# Fitting a nanobody to the helices of RelE

A phenylalanine sits amid the helical binding site on the addiction module toxin RelE, with leucines beside it and charged residues around the rim. Here a nanobody is edited against that surface, with each design built on the best so far, called the working design. Every structure is a prediction, and every outcome comes from scoring the modelled interface, not from measurement.

Target sequence: MTFAVVYAKEAADDIDAAFNWLGGRVPAAALDLLRAIDRAESHLRRNPEIYRIVRRGRVADIRRMNLRPFRYQLYFQVFESEVIVIACLHASRSPREHRRILSGRN

Starting nanobody: EVQLVESGGGLVQPGRSLTLSCAASGFTFSSAVMGWYRQAPGKQRELVAAIGTGGADYADSVKGRFTISRDNAKNSIYLQMNSLRPEDTALYYCAALVRLRGTRTLYWGQGTQVTVSS

The two are predicted to dock like this:
Amino acid sequence: MTFAVVYAKEAADDIDAAFNWLGGRVPAAALDLLRAIDRAESHLRRNPEIYRIVRRGRVADIRRMNLRPFRYQLYFQVFESEVIVIACLHASRSPREHRRILSGRN
Amino acid sequence: EVQLVESGGGLVQPGRSLTLSCAASGFTFSSAVMGWYRQAPGKQRELVAAIGTGGADYADSVKGRFTISRDNAKNSIYLQMNSLRPEDTALYYCAALVRLRGTRTLYWGQGTQVTVSS
Repeated sequence: MTFAVVYAKEAADDIDAAFNWLGGRVPAAALDLLRAIDRAESHLRRNPEIYRIVRRGRVADIRRMNLRPFRYQLYFQVFESEVIVIACLHASRSPREHRRILSGRN
Repeated sequence: EVQLVESGGGLVQPGRSLTLSCAASGFTFSSAVMGWYRQAPGKQRELVAAIGTGGADYADSVKGRFTISRDNAKNSIYLQMNSLRPEDTALYYCAALVRLRGTRTLYWGQGTQVTVSS
């Protein structure tokens, strides 16, 4: 079984901001970030439910995966035939800030 | 259609220089982040150098020996490789991070072989 991976607007905006920041300052990291995202999407297409639930959501539970070797985390929800990525947040933000952001996107 | 075409590879003696070129088409070149990767037999593909709108970065193993540059008029990037060593032997790939229709994709060229042999 494979899942379609879809980005909510806010998650796409998070990713745009990450690429814009890196591309202007550390272009090598911007190239490597896209490679990390491609690997993450491949894993989500095949086995999204191996990533543990980190928060209950109104529509569905929210799971998290790390974008190694970066300090970004993808937050996503799993549905029958698709995975919806709802956030891409840097780990330097506090866990409280992550929870606040996710509450506004749930 | 995005295309990246590398050229300039070859067989050279240690201590010599080579310049690689990558001609790009099918996207807005001046705003793209581009770079060079290399892959030696049995090894993972690794970043060598990258260039963006704000400057360039290098892998530690090539700092001071390699220089990446960009010519927006020719839609091309270059890799000047000086003081070549046998460990620089690899297939060298041009890469471009391109945003088309809201989607970011990493495009690769076919590669150009560099062999440094005494």

Numbering is sequential along each chain, not by an antibody scheme, which makes that phenylalanine Phe19. Edits always belong to the binder, whose binding loops are CDR1, CDR2 and CDR3.

## CDR2 and the base of CDR3

The first design makes the edit A50Q in CDR2, where alanine rests against target Pro27 and Ala28. It is predicted to weaken binding greatly. No reliable pose emerges, perhaps because glutamine needs more room than this close approach allows.

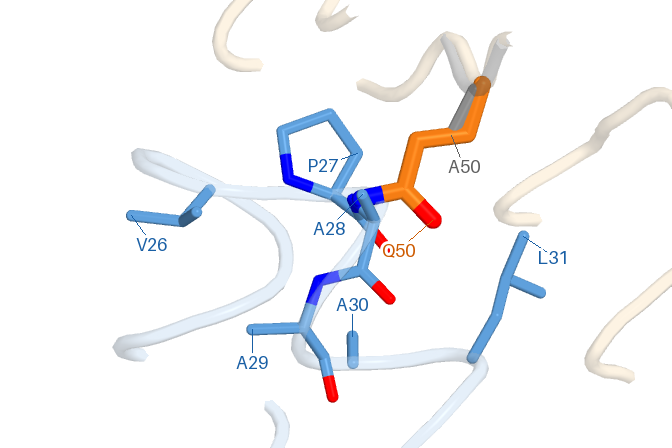
A50Q on the earlier pose near target Pro27 and Ala28, with the old side chain gray, the new one orange and target residues blue. Throughout, dashed lines are the polar contacts of just the one model drawn; the text goes by what most predictions agree on, which may be fewer bonds.

L97P replaces a CDR3 leucine that touches target Phe19, Ala30, Leu31 and Leu34. The result is far superior by the score and becomes the working design. Proline keeps only the Phe19 contact, while binder Val33 also reaches Phe19 and binder Arg101 pairs with target Glu41, close to target Arg45. Proline is compact and restricts its backbone, so it may improve how the loop sits.

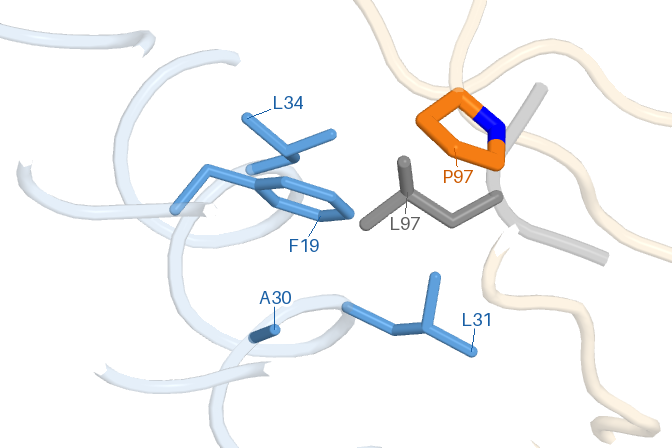
L97P beside target Phe19, Ala30, Leu31 and Leu34.

G35R, A50R and L106Y change a glycine grazing target Leu31, the alanine against Pro27 and Ala28, and a leucine against Arg35. Together they are predicted to weaken binding sharply. The binder cannot be placed reliably, and crowding by the two arginines is one plausible cause.

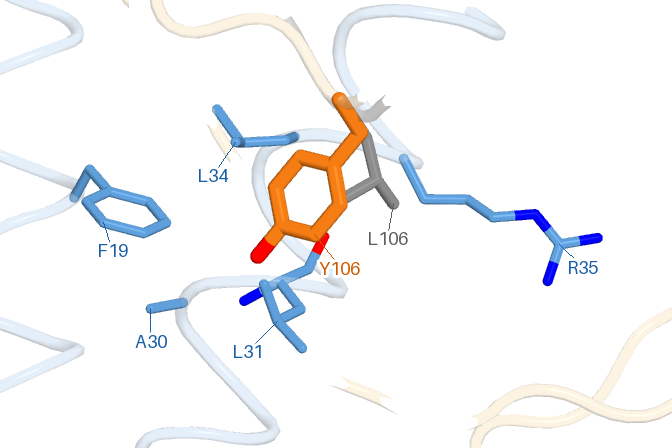
L106Y on the earlier pose near target Leu34 and Arg35.

## The acidic rim and the Pro27 turn

T103D alters a CDR3 threonine lying against target Tyr7 and Ala12. By the score, this design is inferior. Aspartate keeps the Tyr7 contact but sits near target Glu41, which loses its salt bridge to binder Arg101. Repulsion between the two acids is the likely cost.

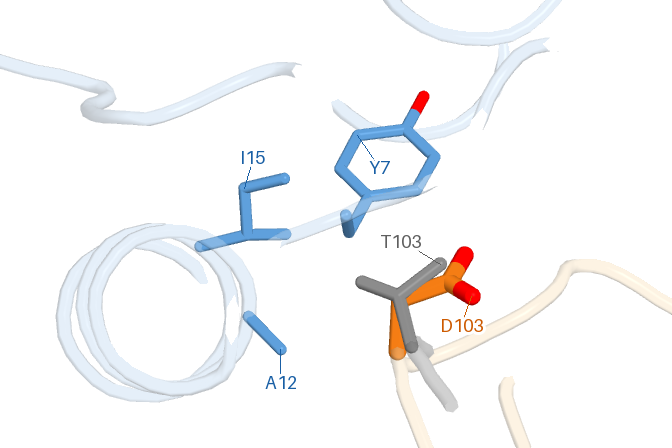
T103D beside target Tyr7, Ala12 and Ile15.

G35S, I51V and G52K involve residues with only glancing contacts, the first with target Leu31 and the others with Pro27. The combination is far inferior by the score and yields no dependable pose. The glycines may sit where side chains have little room, though no edit is isolated.

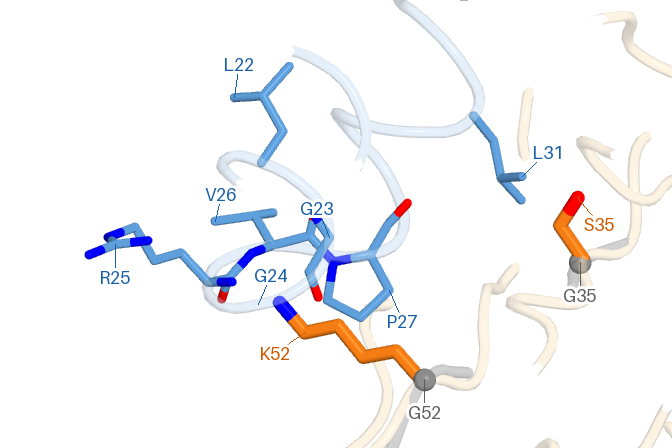
G52K and G35S on the earlier pose near target Pro27 and Leu31.

G55Y, D57M and T103M come next. Binder Gly55 brushes target Pro27, and Thr103 meets Tyr7 and Ala12. Binder Asp57 lies along the target's turn at Val26, Pro27 and Ala28, hydrogen bonding to the Ala28 backbone. Binding is predicted to weaken greatly. The pose changes: Tyr55 meets target Leu34 and Ile37, Met57 meets Ile15, Phe19 and Leu34, and Met103 has no lasting partner. Losing the aspartate's hydrogen bond may unseat CDR2.

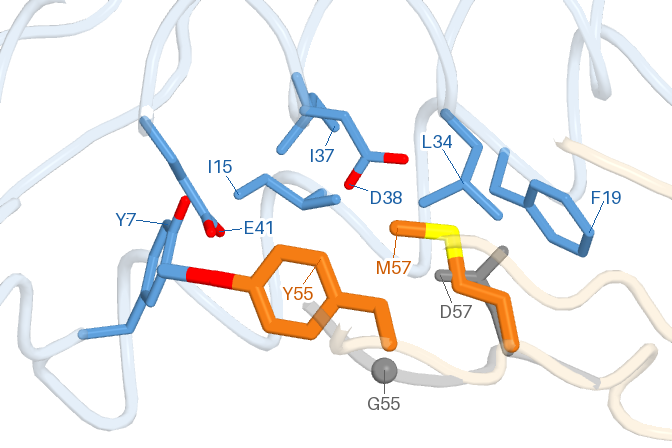
D57M and G55Y near target Phe19, Leu34 and Ile37, with the old binder overlaid on the new pose.

## The hydrophobic centre and its surroundings

P97Y swaps the proline touching target Phe19 for an aromatic residue. This is far inferior by the score. Tyrosine reaches both Phe19 and Leu34, but binder Arg101 loses target Glu41 and binder Thr103 loses Tyr7. The extra local contact seems to cost the rest of the loop its fit.

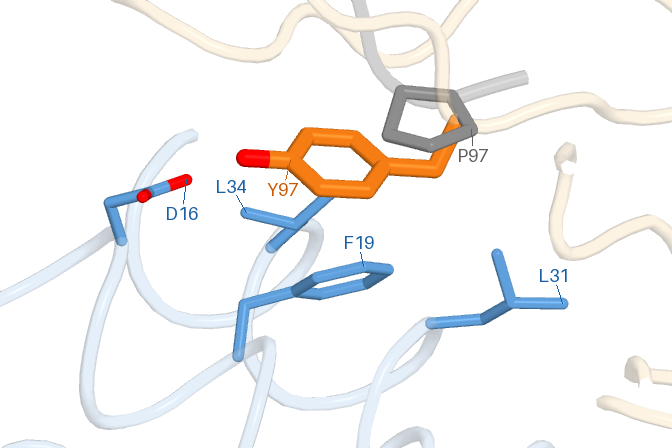
P97Y beside target Phe19, Leu31 and Leu34.

D57F, P97L and R101N replace the aspartate bonded to target Ala28, the proline on Phe19 and the arginine paired with Glu41. They are predicted to weaken binding severely. Leu97 regains its original contacts, but Phe57 touches only Ala28, Asn101 has no regular partner, and binder Tyr37 loses its hydrogen bond to target Asp32. Added hydrophobic contact apparently cannot repay the polar losses.

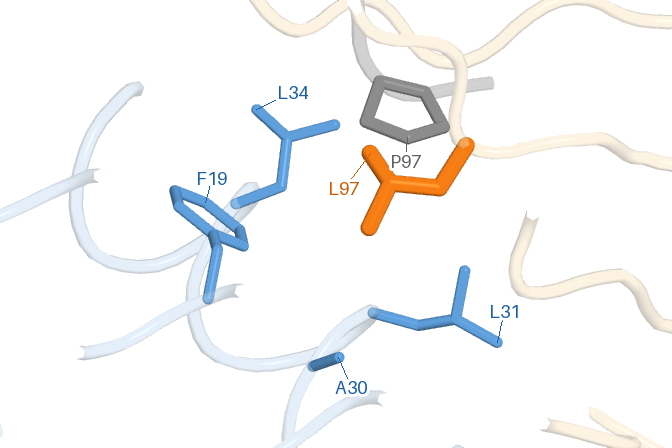
P97L beside target Phe19, Ala30, Leu31 and Leu34.

G35L, D57V and T103Y alter the glycine near target Leu31, the aspartate on the Pro27 turn and the threonine on Tyr7 and Ala12. The design proves far inferior by the score. It docks differently, with Val57 on target Phe19, Pro27 and Leu31, Tyr103 on Val6 and Ile84, and Leu35 skimming Leu34. This again suggests that Asp57 helps set the orientation.

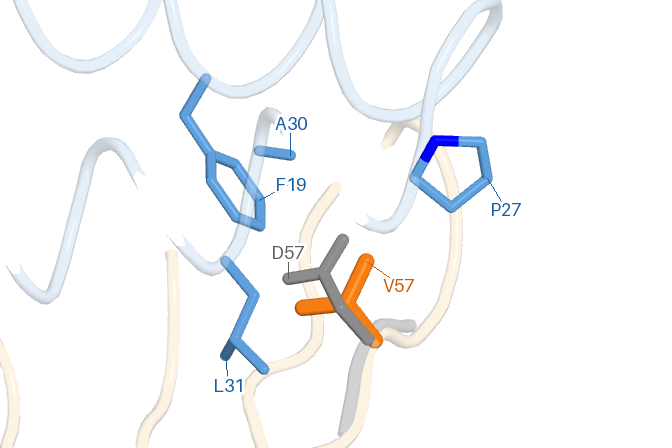
D57V near target Phe19, Pro27 and Leu31, with the old binder overlaid on the new pose.

L100E changes a CDR3 leucine with no consistent target contact. Predicted binding is essentially unchanged, and the working design keeps leucine. Glutamate finds no partner either. Binder Arg99 gains a salt bridge to target Asp13 while Arg101 loses its bridge to Glu41, shifts that may cancel.

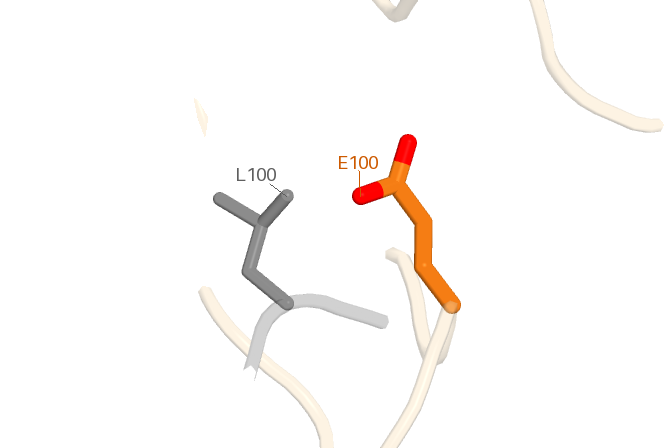
L100E with the old binder overlaid on the new pose and no target residue close enough to draw.

G55S, P97Y and R101G act on the glycine near target Pro27, the proline on Phe19 and the arginine at Glu41. A large weakening of binding is predicted, with no trustworthy pose. Tyr97 was already costly alone, so it may be enough to explain this.

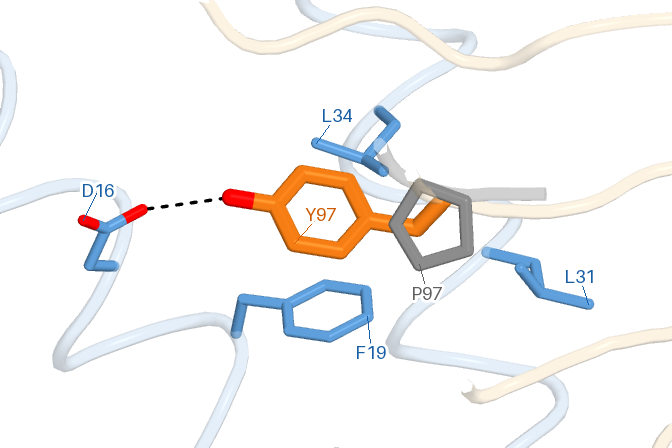
P97Y with target Asp16, Phe19, Leu31 and Leu34.

## Around Asp16 and Phe19

D57W, R104Y and T105V replace the aspartate on the target's Pro27 turn, an arginine that pairs with Asp16 while lying on Phe19 and Leu34, and a threonine grazing Leu34. The design is inferior by the score. Trp57 and Tyr104 keep much of the packing, and Val105 has no steady partner. The Ala28 hydrogen bond and Arg104's salt bridge disappear, as does binder Tyr37's bond to target Asp32, and these losses probably contribute.

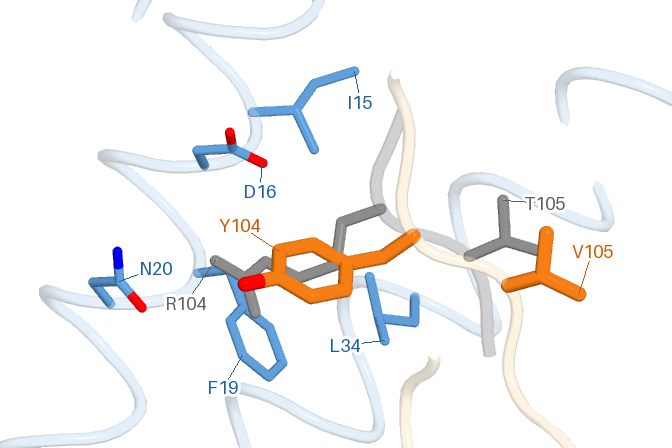
R104Y and T105V beside target Asp16, Phe19 and Leu34.

D57W, P97W and R104F put aromatics where the binder meets target Ala28, Phe19 and Asp16, respectively. They are predicted to weaken binding greatly. With no reliable pose to inspect, excess bulk and lost polar bonds are only candidate explanations.

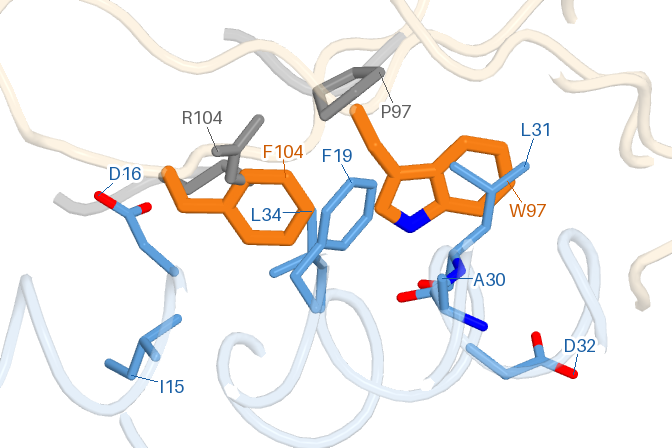
R104F and P97W on the earlier pose near target Asp16, Phe19 and Leu34.

V33W, G52A and T105I change a CDR1 valine nestled against target Phe19, Pro27 and Leu31, plus residues skimming Pro27 and Leu34. By the score the result is far inferior. Its placement is uncertain, possibly because tryptophan overfills the valine's space.

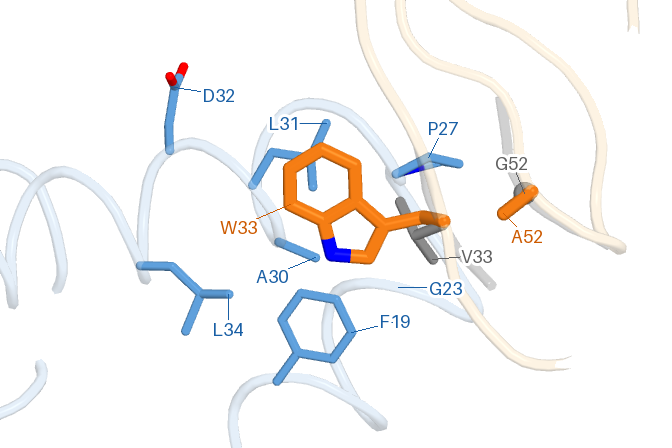
V33W and G52A on the earlier pose near target Phe19, Pro27 and Leu31.

V33L, R104Y and T105P alter that same valine, the arginine paired with target Asp16 and the threonine near Leu34. Binding is predicted to weaken. Leu33 keeps the valine's contacts, Tyr104 hydrogen bonds to Asp16, and Pro105 makes no lasting contact. A neutral hydrogen bond may be a poor substitute for the salt bridge, although binder Arg101 also loses target Glu41.

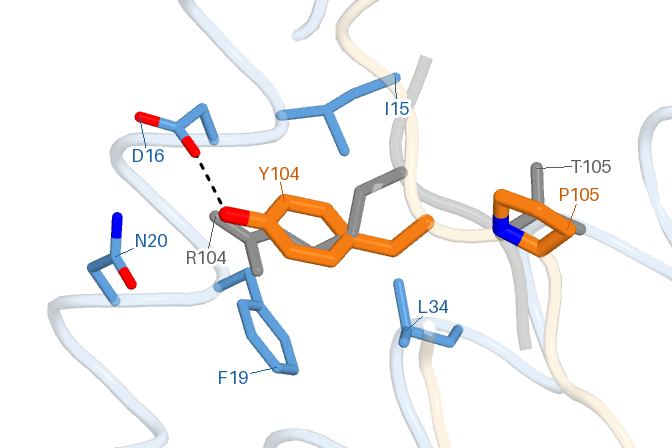
R104Y and T105P beside target Asp16, Phe19 and Leu34.

## The flanks of the site and CDR1

G55S, A56T and T103R change the glycine brushing target Pro27, an alanine without a regular partner, and the threonine on Tyr7 and Ala12. They are predicted to strengthen binding, and all three enter the working design. Ser55 settles against Pro27, while Thr56 stays unengaged. Arg103 forms salt bridges with target Asp38 and Glu41, hydrogen bonds to Tyr7 and lies along Ile15 and Ile37. Given aspartate's opposite result here, charge matching is a likely contributor, though it is not isolated.

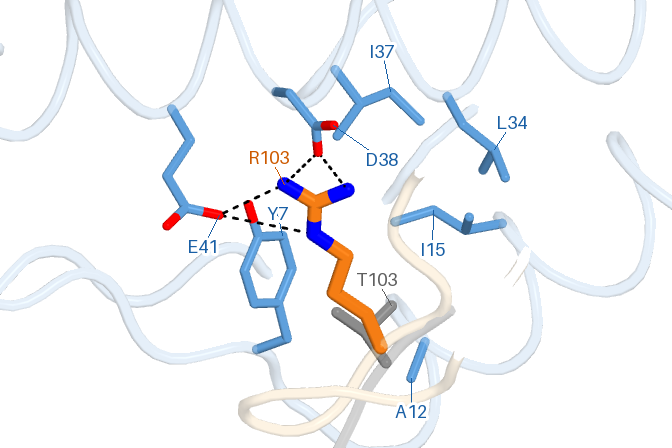
T103R beside target Tyr7, Ile15, Ile37, Asp38 and Glu41.

V33K, A50Y and R99H replace the valine on target Phe19, the alanine on Pro27 and Ala28, and an arginine paired with Asp16. This design is far inferior by the score and has no dependable pose. A buried lysine, a crowded tyrosine or the missing salt bridge could each be responsible.

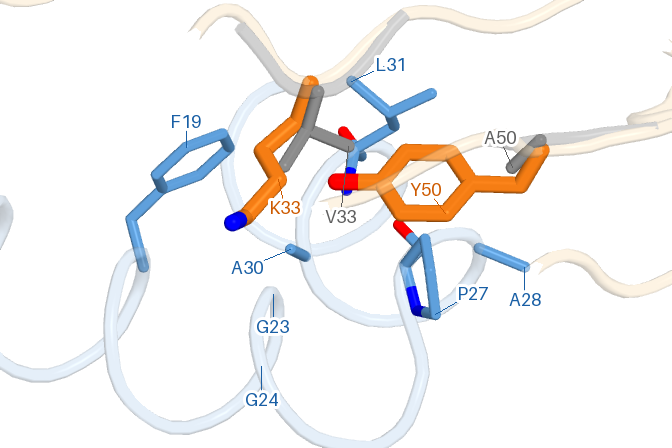
V33K and A50Y on the earlier pose near target Phe19, Pro27 and Ala28.

V33M, D57L and R99H change the same valine and arginine, along with the aspartate bonded to target Ala28. The edits are predicted to weaken binding sharply. Met33 retains only target Phe19, Leu57 meets Phe19 and Pro27, and His99 merely grazes Lys9, Ala12 and Asp16. Giving up polar anchors in two loops is the probable cost.

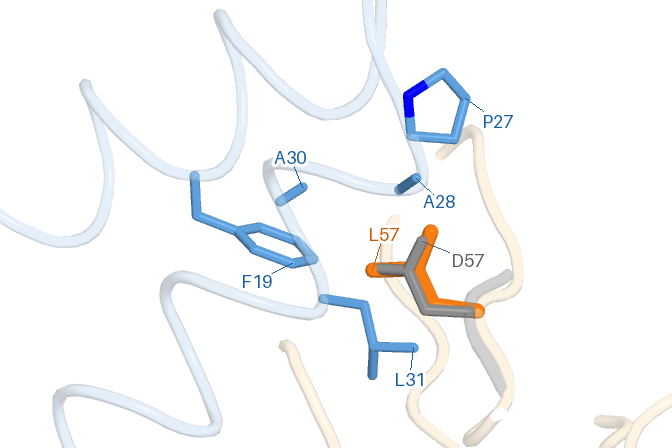
D57L near target Phe19, Pro27 and Ala28, with the old binder overlaid on the new pose.

V33N, S55R and R101T replace the valine on target Phe19, Pro27 and Leu31, the serine on Pro27, and an arginine now unpaired near target Arg45. The result is superior by the score and becomes the working design. Asn33 touches Phe19, while Arg55 lies along target Arg25 and Pro27 and hydrogen bonds to the Gly24 backbone. Thr101 has no steady contact. The new bond and relief of charge repulsion may both help.

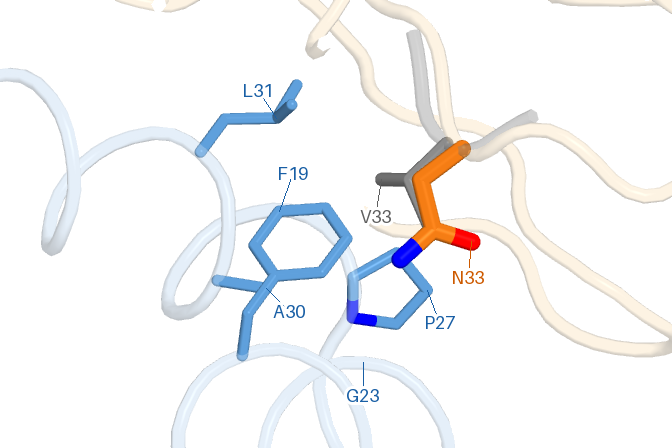
V33N beside target Phe19, Pro27 and Leu31.

## What RelE wants from a binder

That last design is the best overall and is far superior to the start by the score. It carries V33N, G55R, A56T, L97P, R101T and T103R.

Its sequence: EVQLVESGGGLVQPGRSLTLSCAASGFTFSSANMGWYRQAPGKQRELVAAIGTGRTDYADSVKGRFTISRDNAKNSIYLQMNSLRPEDTALYYCAAPVRLTGRRTLYWGQGTQVTVSS

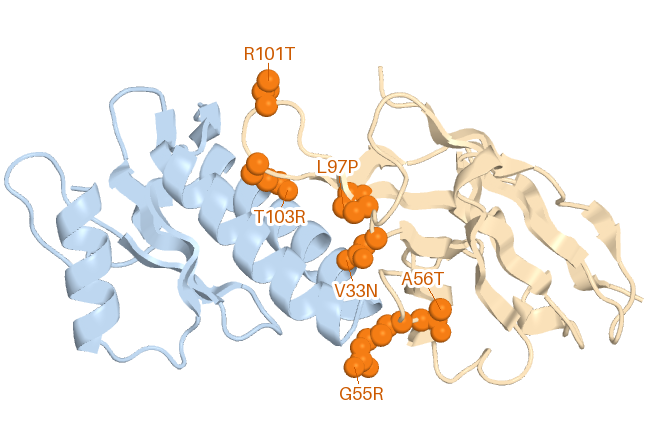
The whole final complex, with the target pale blue, the binder pale orange and side chains that differ from the start as orange spheres.

The predictions favor compact binder residues over the hydrophobic centre: Pro97 and a modest side chain at 33 against target Phe19, and Ala50 against Pro27 and Ala28. Proline has the clearest support, since it helps as a lone edit. Binder Tyr37 and Leu106 cover target Leu31 and Arg35, with Tyr37 also bonding to Asp32.

Around that centre, they favor polar anchors. Binder Asp57 and Arg55 hydrogen bond to the target's backbone around the Pro27 turn. CDR3 arginines meet the target's acids: Arg99 at Asp13 and Asp16, Arg104 at Asp16, and Arg103 at Asp38 and Glu41.

They disfavor larger residues at binder positions 50 and 97 and an acid at 103. On the less direct evidence of combined edits, they also disfavor hydrophobic replacements for Asp57, added side chains at Gly35 and Gly52, and removing the charge of Arg99 or Arg104.